Student: The standout residue of this site on peroxynitrite isomerase 1 is an arginine set among glutamates and an aspartate. I want to learn what a small binding protein needs in order to sit there. These are the two chains.
Target, peroxynitrite isomerase 1: MVAPVPLHPDVVALAPLLGVWVGEGTGEYPTVPSFAYTEEITFGHVGKPFLSYVQRTRAADDGRPLHSETGYVRSPAPHCVEWILAHPTGITEILEGILERIVTGEGDTLRIDVESTAVGRSASAKEVSAVGRTIELAGDTLTYSVRMAAVGMPLQHHLSAVLHRA
Starting binder, 86 residues: QLRAALRRYGLAEYHPGEFNPVYMYGLRELGPSGNVTEDNVREATREAFERFEYPPLPPEKFEAAVLVFLELIREEVAKRAARAAQ

Predicted structure:
């Protein structure tokens, strides 16, 4: 096995994200019944100024595949985070926001709070107009929430999950 | 966008990535109320600089940055209001 490539300086603050995360989440939205899912997220790198991101979910009840997405995370300046995403549903997202390290007596929390600055849609994709995400990582626990404005609904809570490092 | 606004207000020498978190902080603090004024944008900008431990700007550059953020936050709030009215 080739020795690991050093992490690019631009993304050192994102290093706690690296690896595989497994856990569970729930989803809700006014237009659909509430649901539960299992999730796997992988963050990686190749020594360039970005991380790779891959995510998959399965329905908690029968294990059927639900959603996946892939993309990149960038931090071109301190406290700046950009998340570029593609969805198989015909949606792309450019999310931008704030990266912070919150130090407490119990340890460090990495917090990412982003909102969409662009949402792309193929002609056949369902309407999605805005997305927001909050991610918190403390030790080996990663939690997130997703807000979404879609199908005529205003921006509101859609997904939340708790994952642990695999 | 942020880069173009920075250029229009005489801030082209600054990296947009350093200012984007300040803009997003202001949008997060002021966007939900929809009441976006120069004074509360100035205060949010000052808070963000302190929170992120950014070095101070020359006074006239700081005021120019406040105007950039005021313009962008107002545009985004208007966009959100138009979306909600659909």
């Amino acid at each position: 096995m080739v020795a690991p490539v050093p992490l690019h300086p631009d993304v050192v603050a994102l290093a706690p994200l690296l690896g595989v995360w497994v856990g569970e989440g729930t989803g809700e939205y006014p237009t659909v019944p509430s649901f539960a899912y299992t999730e796997e997220i992988t963050f990686g790198h190749v020594g360039k100024p970005f991380l790779s991101y891959v995510q998959r979910t399965r329905a908690a009840d029968d294990g059927r595949p639900l959603h996946s997405e892939t993309g990149y995370v960038r931090s071109p300046a301190p406290h700046c985070v950009e998340w570029i995403l593609a969805h198989p549903t015909g949606i792309t997202e450019i999310l931008e926001g704030i990266l912070e390290r919150i130090v407490t007596g119990e340890g460090d929390t990495l917090r990412i709070d982003v909102e969409s600055t662009a949402v792309g849609r193929s002609a056949s994709a369902k309407e999605v107009s805005a997305v927001g995400r909050t991610i918190e990582l403390a030790g080996d626990t990663l939690t997130y929430s997703v807000r979404m404005a879609a199908v005529g609904m205003p921006l509101q809570h859609h997904l939340s999950a708790v994952l642990h490092r695999a | 966008q942020l880069r173009a606004a920075l250029r229009r207000y005489g801030l082209a020498e600054y990296h947009p990535g350093e200012f984007n978190p300040v803009y997003m902080y202001g949008l997060r603090e002021l966007g939900p109320s929809g009441n976006v004024t120069e004074d509360n944008v100035r205060e949010a900008t000052r808070e963000a600089f302190e929170r992120f431990e950014y070095p101070p700007l020359p006074p006239e550059k700081f005021e120019a940055a406040v105007l950039v953020f005021l313009e962008l936050i107002r545009e985004e709030v208007a966009k959100r209001a138009a979306r909600a009215a659909q």

Tutor: That arginine is the target's Arg111. Near it on the strands lie the target's Glu96, Glu100, Asp113 and Glu115, with Ile98 as a greasy spot and a loop running from Pro76 to His79 at the edge. The binder meets this surface mostly with helix 2, helped by helices 3 and 4 and a loop. Keep in mind that the structures and the binding outcomes here are all computed estimates; none of it has been measured. Each variant is compared with the current lead, which is the starting design for now.

Student: Begin with helix 2. Does Asn20Arg confer improved recognition of the target?

Tutor: No, predicted recognition worsens. The binder's Asn20 hydrogen-bonds to the target's Glu96. Arg20 forms a salt bridge with that same glutamate, while the binder's Tyr54 loses its hydrogen bond to the backbone of Pro78. Opposite charge alone evidently isn't enough; perhaps the longer side chain fits poorly here. The starting design stays the lead.

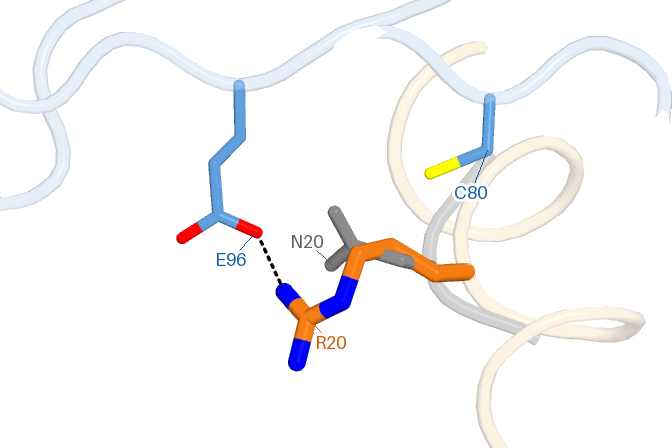
Close-up of Asn20Arg, with the old side chain in gray, the new one in orange, and target residues Cys80 and Glu96 in blue. Here and below, any dashes link polar atoms that lie close in one sampled model; only those that persist from model to model count as bonds in the text.

Student: Statement: Pro21Ala would impair recognition of the target. True?

Tutor: Not true; recognition is predicted to stay about the same. Pro21, also on helix 2, rests against the target's His79 and Cys80. The smaller Ala21 keeps only Cys80, probably because it is too short to reach both. Meanwhile the binder's His15 picks up a hydrogen bond to the backbone of Pro76, which may offset the loss. The lead is unchanged.

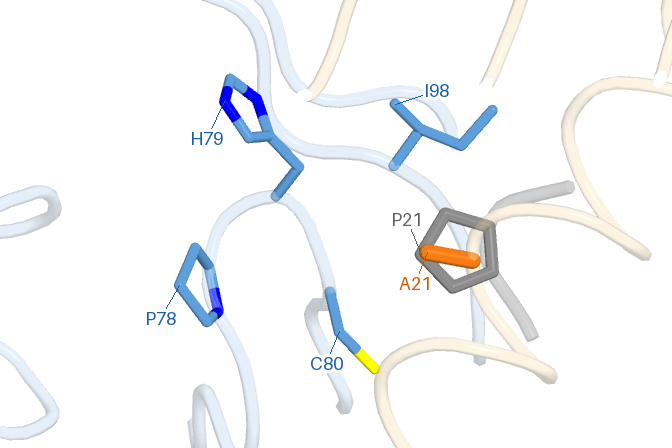
Close-up of Pro21Ala with target residues Pro78, His79, Cys80 and Ile98.

Student: Back to position 20. Choose one label for Asn20Lys: beneficial, detrimental, or neutral.

Tutor: Detrimental, by prediction. Asn20's hydrogen bond to Glu96 disappears, and Lys20 merely lies against that glutamate, with no salt bridge modelled. As with arginine, a long, charged side chain replaces a short, neutral one, so size may again be the trouble. Asn20 stays.

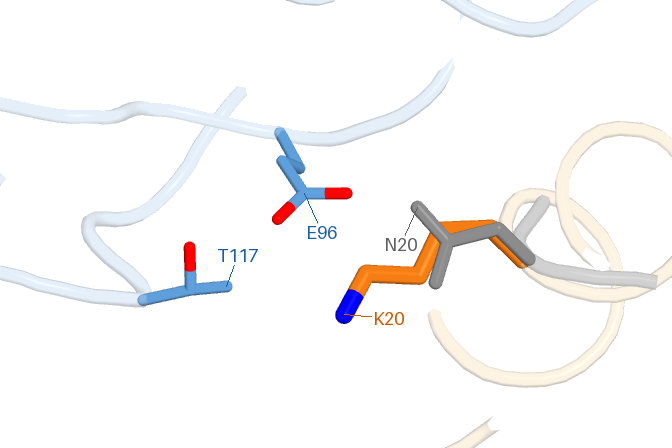
Close-up of Asn20Lys with target residues Glu96 and Thr117.

Student: Further along helix 2, does the Arg28Asp variant hold on to the target more tightly?

Tutor: Seemingly not; its predicted grip loosens drastically. Arg28 forms a salt bridge with the target's Asp113, despite having Arg111, a like charge, close by. With Asp28, the model no longer places the binder reliably, so there are no new contacts to read. The likely reason is charge: an acid now faces a patch rich in acids. The lead keeps Arg28.

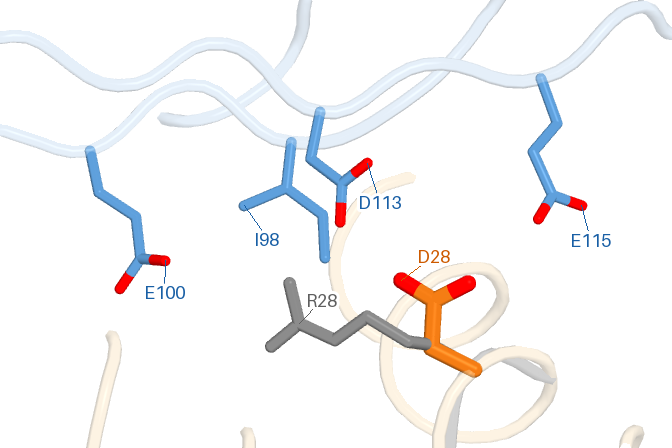
Close-up of Arg28Asp, laid onto the earlier design's pose, with target residues Ile98, Glu100, Asp113 and Glu115.

Student: Is Met24Glu something I'd regret ordering, binding-wise?

Tutor: Probably; binding is predicted to get far worse. Met24 sits mid-helix 2 and covers the target's Glu96, Gly97 and Ile98. Glu24 leaves no dependable docked arrangement. It swaps a greasy side chain for a negative one beside Glu96, so lost hydrophobic contact and charge repulsion could both contribute. Met24 remains in the lead.

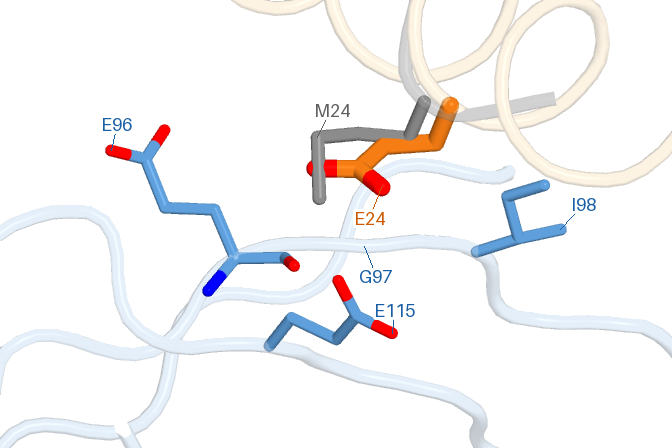
Close-up of Met24Glu with target residues Glu96, Gly97, Ile98 and Glu115.

Student: Now a double variant, Asn20Ser with Phe52Trp. Does it enhance binding of the binder to the target?

Tutor: No, predicted binding is essentially unaltered. Ser20 makes only slight contact with Cys80 and Glu96, giving up the asparagine's hydrogen bond. On helix 3, Phe52 lies against the target's His79, Ile98 and Glu100; Trp52 covers the same three and adds a hydrogen bond to Glu100. A loss at one position may be balancing a gain at the other, but the pair can't tell us. Neither mutation is carried forward.

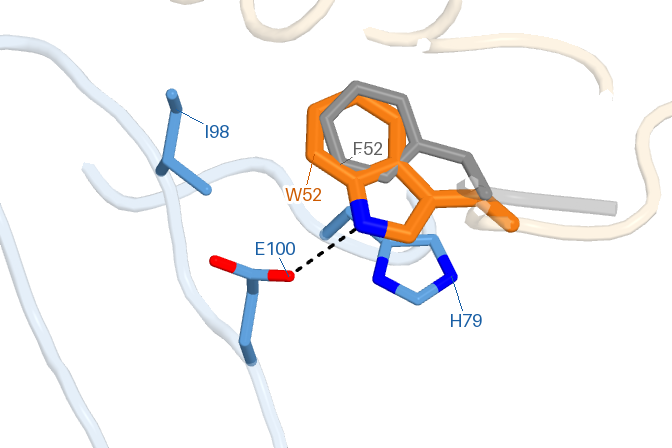
Close-up of Phe52Trp with target residues His79, Ile98 and Glu100.

Student: Another pair: Met24Leu and Phe52His. Does this combination confer improved recognition of the target?

Tutor: No, predicted recognition worsens severely. Met24 and Phe52 both cover Ile98 in the lead, and with Leu24 and His52 the model finds no trustworthy placement. Histidine is smaller and more polar than phenylalanine, which could weaken the greasy contact, while leucine is a milder change. Still, the two were altered together, so neither can be blamed on its own. Both original residues stay.

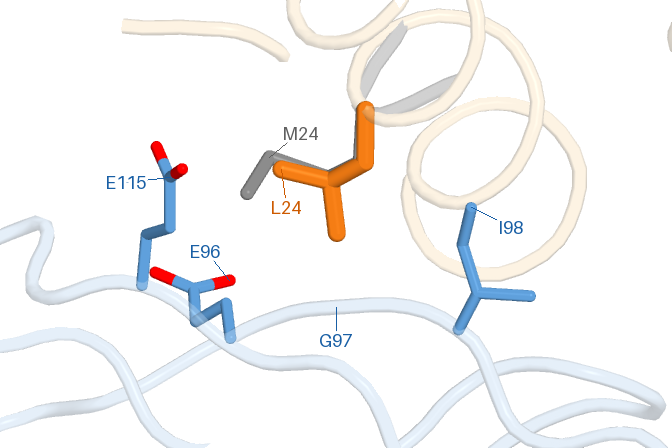
Close-up of Met24Leu, laid onto the earlier design's pose, with target residues Glu96, Gly97, Ile98 and Glu115.

Student: Statement: Asp39Glu would impair recognition of the target. True?

Tutor: Not true; recognition is predicted to hold steady. Asp39 is on helix 3 but has no lasting contact with the target, and neither does Glu39. The mutation also keeps the negative charge, so little changes. The lead stays as it was.

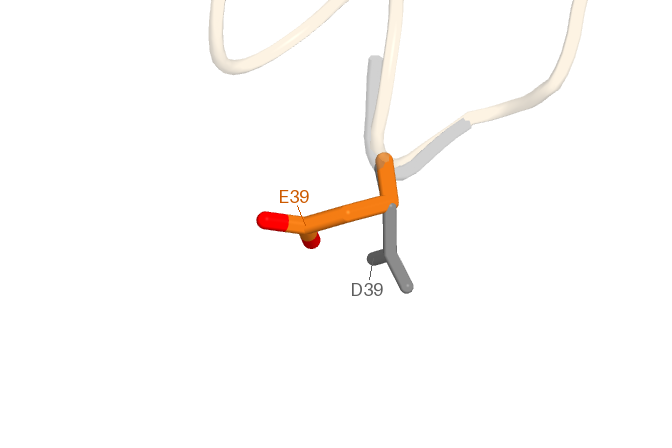
Close-up of Asp39Glu, with no target residue near enough to be drawn.

Student: Position 52 again, this time alone. Choose one label for Phe52Lys: beneficial, detrimental, or neutral.

Tutor: Detrimental, and strongly so in the predictions. You might hope that a lysine would pair with the target's Glu100, which Phe52 touches. Instead, the model loses any reliable docking. The likeliest cause is the loss of a broad, greasy aromatic ring against His79 and Ile98. Phe52 stays in the lead.

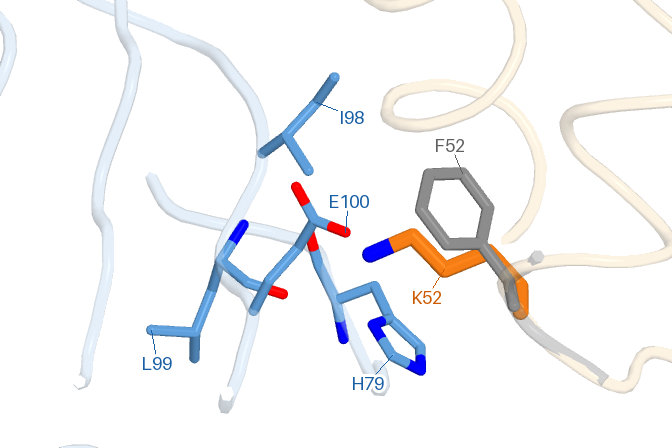
Close-up of Phe52Lys, laid onto the earlier design's pose, with target residues His79, Ile98, Leu99 and Glu100.

Student: Back to position 21. Does the Pro21Val variant hold on to the target more tightly?

Tutor: Seemingly yes, by prediction. Val21 still rests on His79 and Cys80, as proline did, and His15 now touches Pro76 and hydrogen-bonds to its backbone. That hydrogen bond also appeared with Ala21, without a gain, so it can't be the whole story. Valine's greater bulk than alanine may help by keeping His79 covered, though the contacts don't fully explain why it beats proline. Pro21Val is carried forward into a new lead.

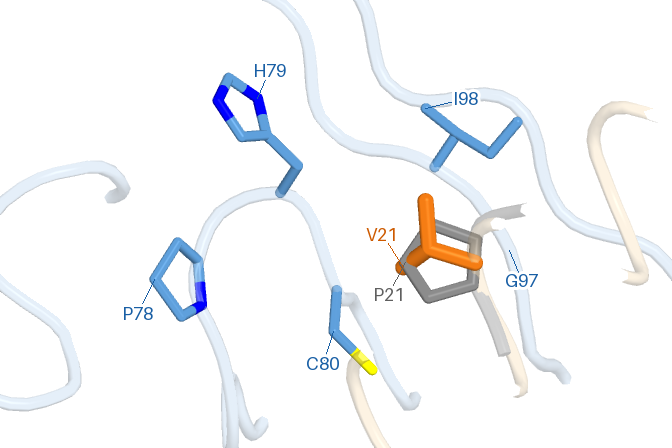
Close-up of Pro21Val with target residues Pro78, His79, Cys80, Gly97 and Ile98.

Student: On that lead, take Glu18Gln together with Arg51Asp. Is this pair something I'd regret ordering, binding-wise?

Tutor: Probably; binding is predicted to get worse. Gln18 grazes the target's Ala77 and Pro78 just as Glu18 did. On helix 3, Arg51 forms a salt bridge with Glu100, whereas Asp51 has no steady contact. An acid opposite an acid is a plausible reason, though the pair doesn't strictly isolate it. Neither mutation is kept.

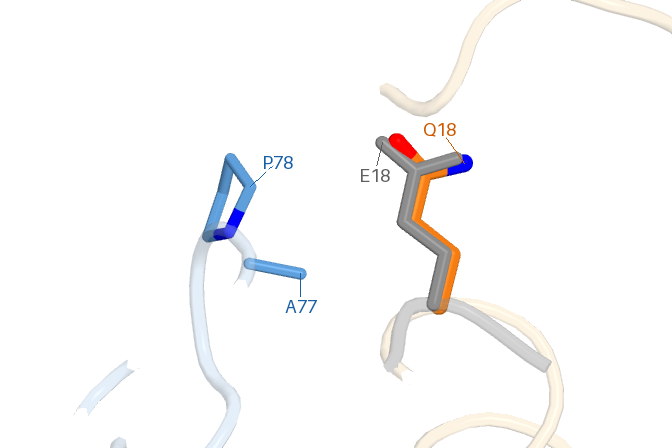
Close-up of Glu18Gln with target residues Ala77 and Pro78.

Student: Position 51 with a different partner: Phe19Met and Arg51Tyr. Does this variant enhance binding of the binder to the target?

Tutor: Yes, it enhances predicted binding. Position 19 has no steady contact with the target before or after. At 51, the salt bridge to Glu100 gives way to a tyrosine that both hydrogen-bonds to that glutamate and lies against it. Tyrosine's mix of ring and polar group may suit the spot, but Phe19Met came along too, so the credit is shared for now. Both mutations join Pro21Val in the current lead.

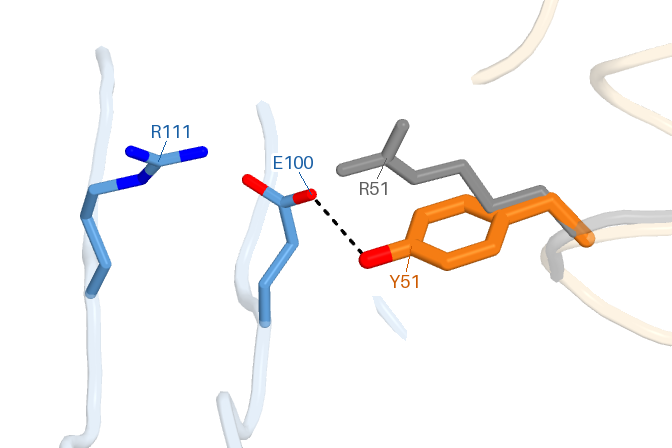
Close-up of Arg51Tyr with target residues Glu100 and Arg111.

Student: Does Ala12Glu confer improved recognition of the target?

Tutor: No; predicted recognition is unaffected. Residue 12 is in a loop of the binder and has no steady contact with the target, either as alanine or as glutamate. Adding a charge there seems to matter little because nothing on the target meets it. The lead keeps Ala12.

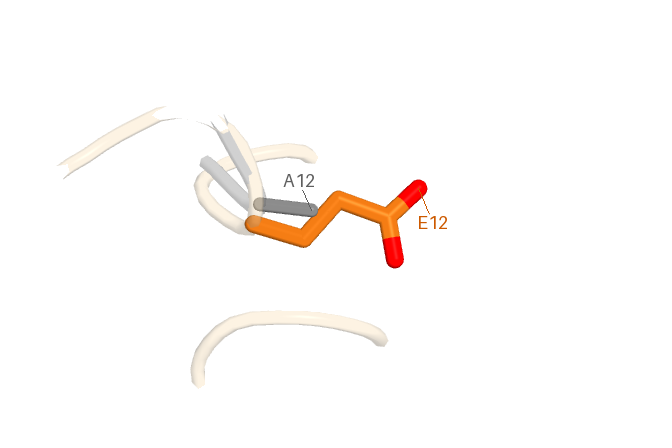
Close-up of Ala12Glu, with no target residue near enough to be drawn.

Student: Statement: Arg46Leu plus Tyr51Arg would impair recognition of the target. True?

Tutor: True, recognition is predicted to be impaired. Position 46, on helix 3, has no steady contact with the target in either form. Arg51 recovers its salt bridge with Glu100 but gives up the tyrosine's hydrogen bond and packing. That hints that tyrosine is the better partner for Glu100, although Arg46Leu could also contribute. Tyr51 and Arg46 both stay.

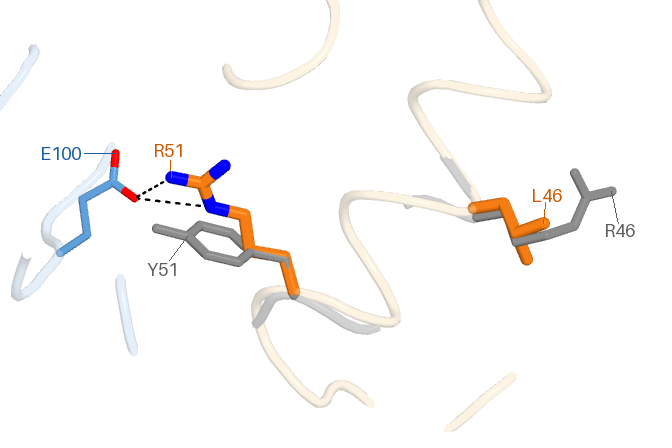
Close-up of Tyr51Arg and Arg46Leu with target residue Glu100.

Student: Now Glu18Arg with Asn20Gln. Choose one label for the pair: beneficial, detrimental, or neutral.

Tutor: Detrimental, and by a wide predicted margin. Arg18 moves onto Cys80, while Gln20 lies against Glu96 without asparagine's hydrogen bond. The whole binder shifts: Val21 leaves His79, His15 loses its hydrogen bond to the backbone of Pro76, and Met24 slides from Glu96 towards Asp113 and Val114. Both new side chains are longer than the old ones, which may force the move, but which one matters more is unclear. The lead is unchanged.

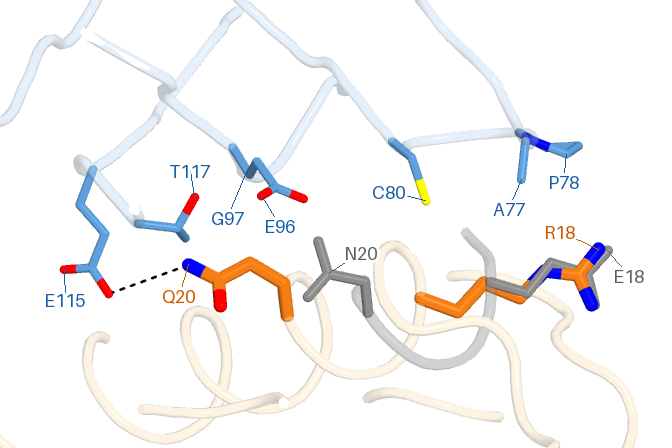
Close-up of Asn20Gln and Glu18Arg with target residues Ala77, Pro78, Cys80, Glu96, Gly97, Glu115 and Thr117.

Student: Over on helix 4, does the Ile73Leu variant hold on to the target more tightly?

Tutor: Seemingly not; its predicted grip stays similar. Neither Ile73 nor Leu73 has a steady contact with the target, and the two are alike in size and greasiness. Ile73 stays.

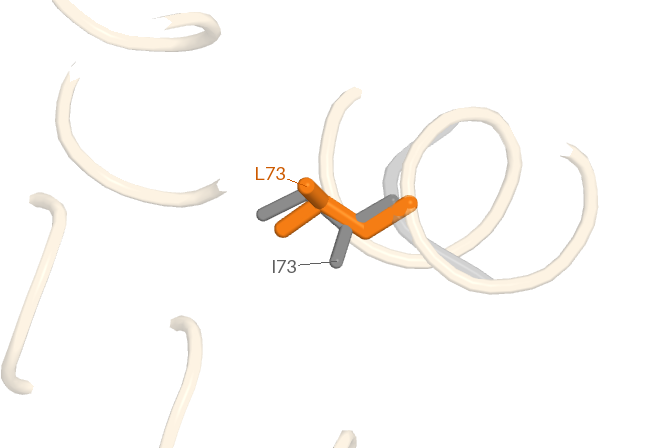
Close-up of Ile73Leu, with no target residue near enough to be drawn.

Student: Is Glu18Asp combined with Tyr51Arg something I'd regret ordering, binding-wise?

Tutor: Probably; binding is predicted to get worse. Asp18 grazes Ala77 and Pro78 much as Glu18 did. Arg51 again trades the tyrosine's contacts for a salt bridge with Glu100, and Tyr54 loses its hydrogen bond to the backbone of Pro78. Arginine at 51 has now fared worse than tyrosine alongside two different partners, which strengthens the case for tyrosine without isolating it. Neither mutation is adopted.

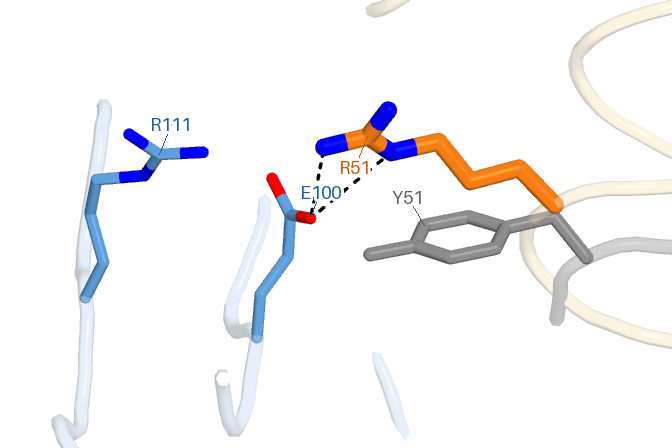
Close-up of Tyr51Arg with target residues Glu100 and Arg111.

Student: So which design comes out on top overall?

Tutor: The one carrying Phe19Met, Pro21Val and Arg51Tyr, predicted to bind far better than the start.
Best design: QLRAALRRYGLAEYHPGEMNVVYMYGLRELGPSGNVTEDNVREATREAFEYFEYPPLPPEKFEAAVLVFLELIREEVAKRAARAAQ

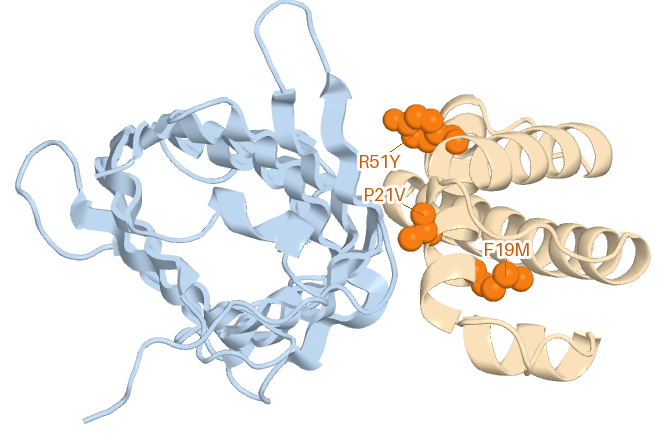
The whole final complex, with the target in pale blue, the binder in pale orange, and side chains that differ from the start as orange spheres.

Student: What does this target want from a binder, then?

Tutor: The predictions favor a greasy core ringed by well-matched polar contacts. Position 52 wants a large aromatic over His79 and Ile98: lysine fails there, and tryptophan seems tolerated, though it was tried only alongside Asn20Ser. Position 24 wants methionine rather than an acid; leucine remains unsettled, since it was tried only with Phe52His. Position 21 favors valine against His79 and Cys80.

Around that core, the target's acids set the terms. Position 28 wants a positive charge, and the final model pairs Arg28 with both Glu100 and Asp113. Arg80 on helix 4 pairs with Glu115, though no change was tried there. Yet positive charge isn't a universal answer: position 20 prefers a short asparagine by Glu96 over arginine or lysine, and position 51 appears to prefer tyrosine by Glu100 over arginine. At the loop, His15 and Tyr54 hydrogen-bond to the backbones of Pro76 and Pro78; both are worth keeping, though neither was itself varied.

What should you avoid? Acids facing the acidic strands, long side chains at position 20, and polar replacements for the greasy core. And don't expect much from conservative changes at positions that never meet the target.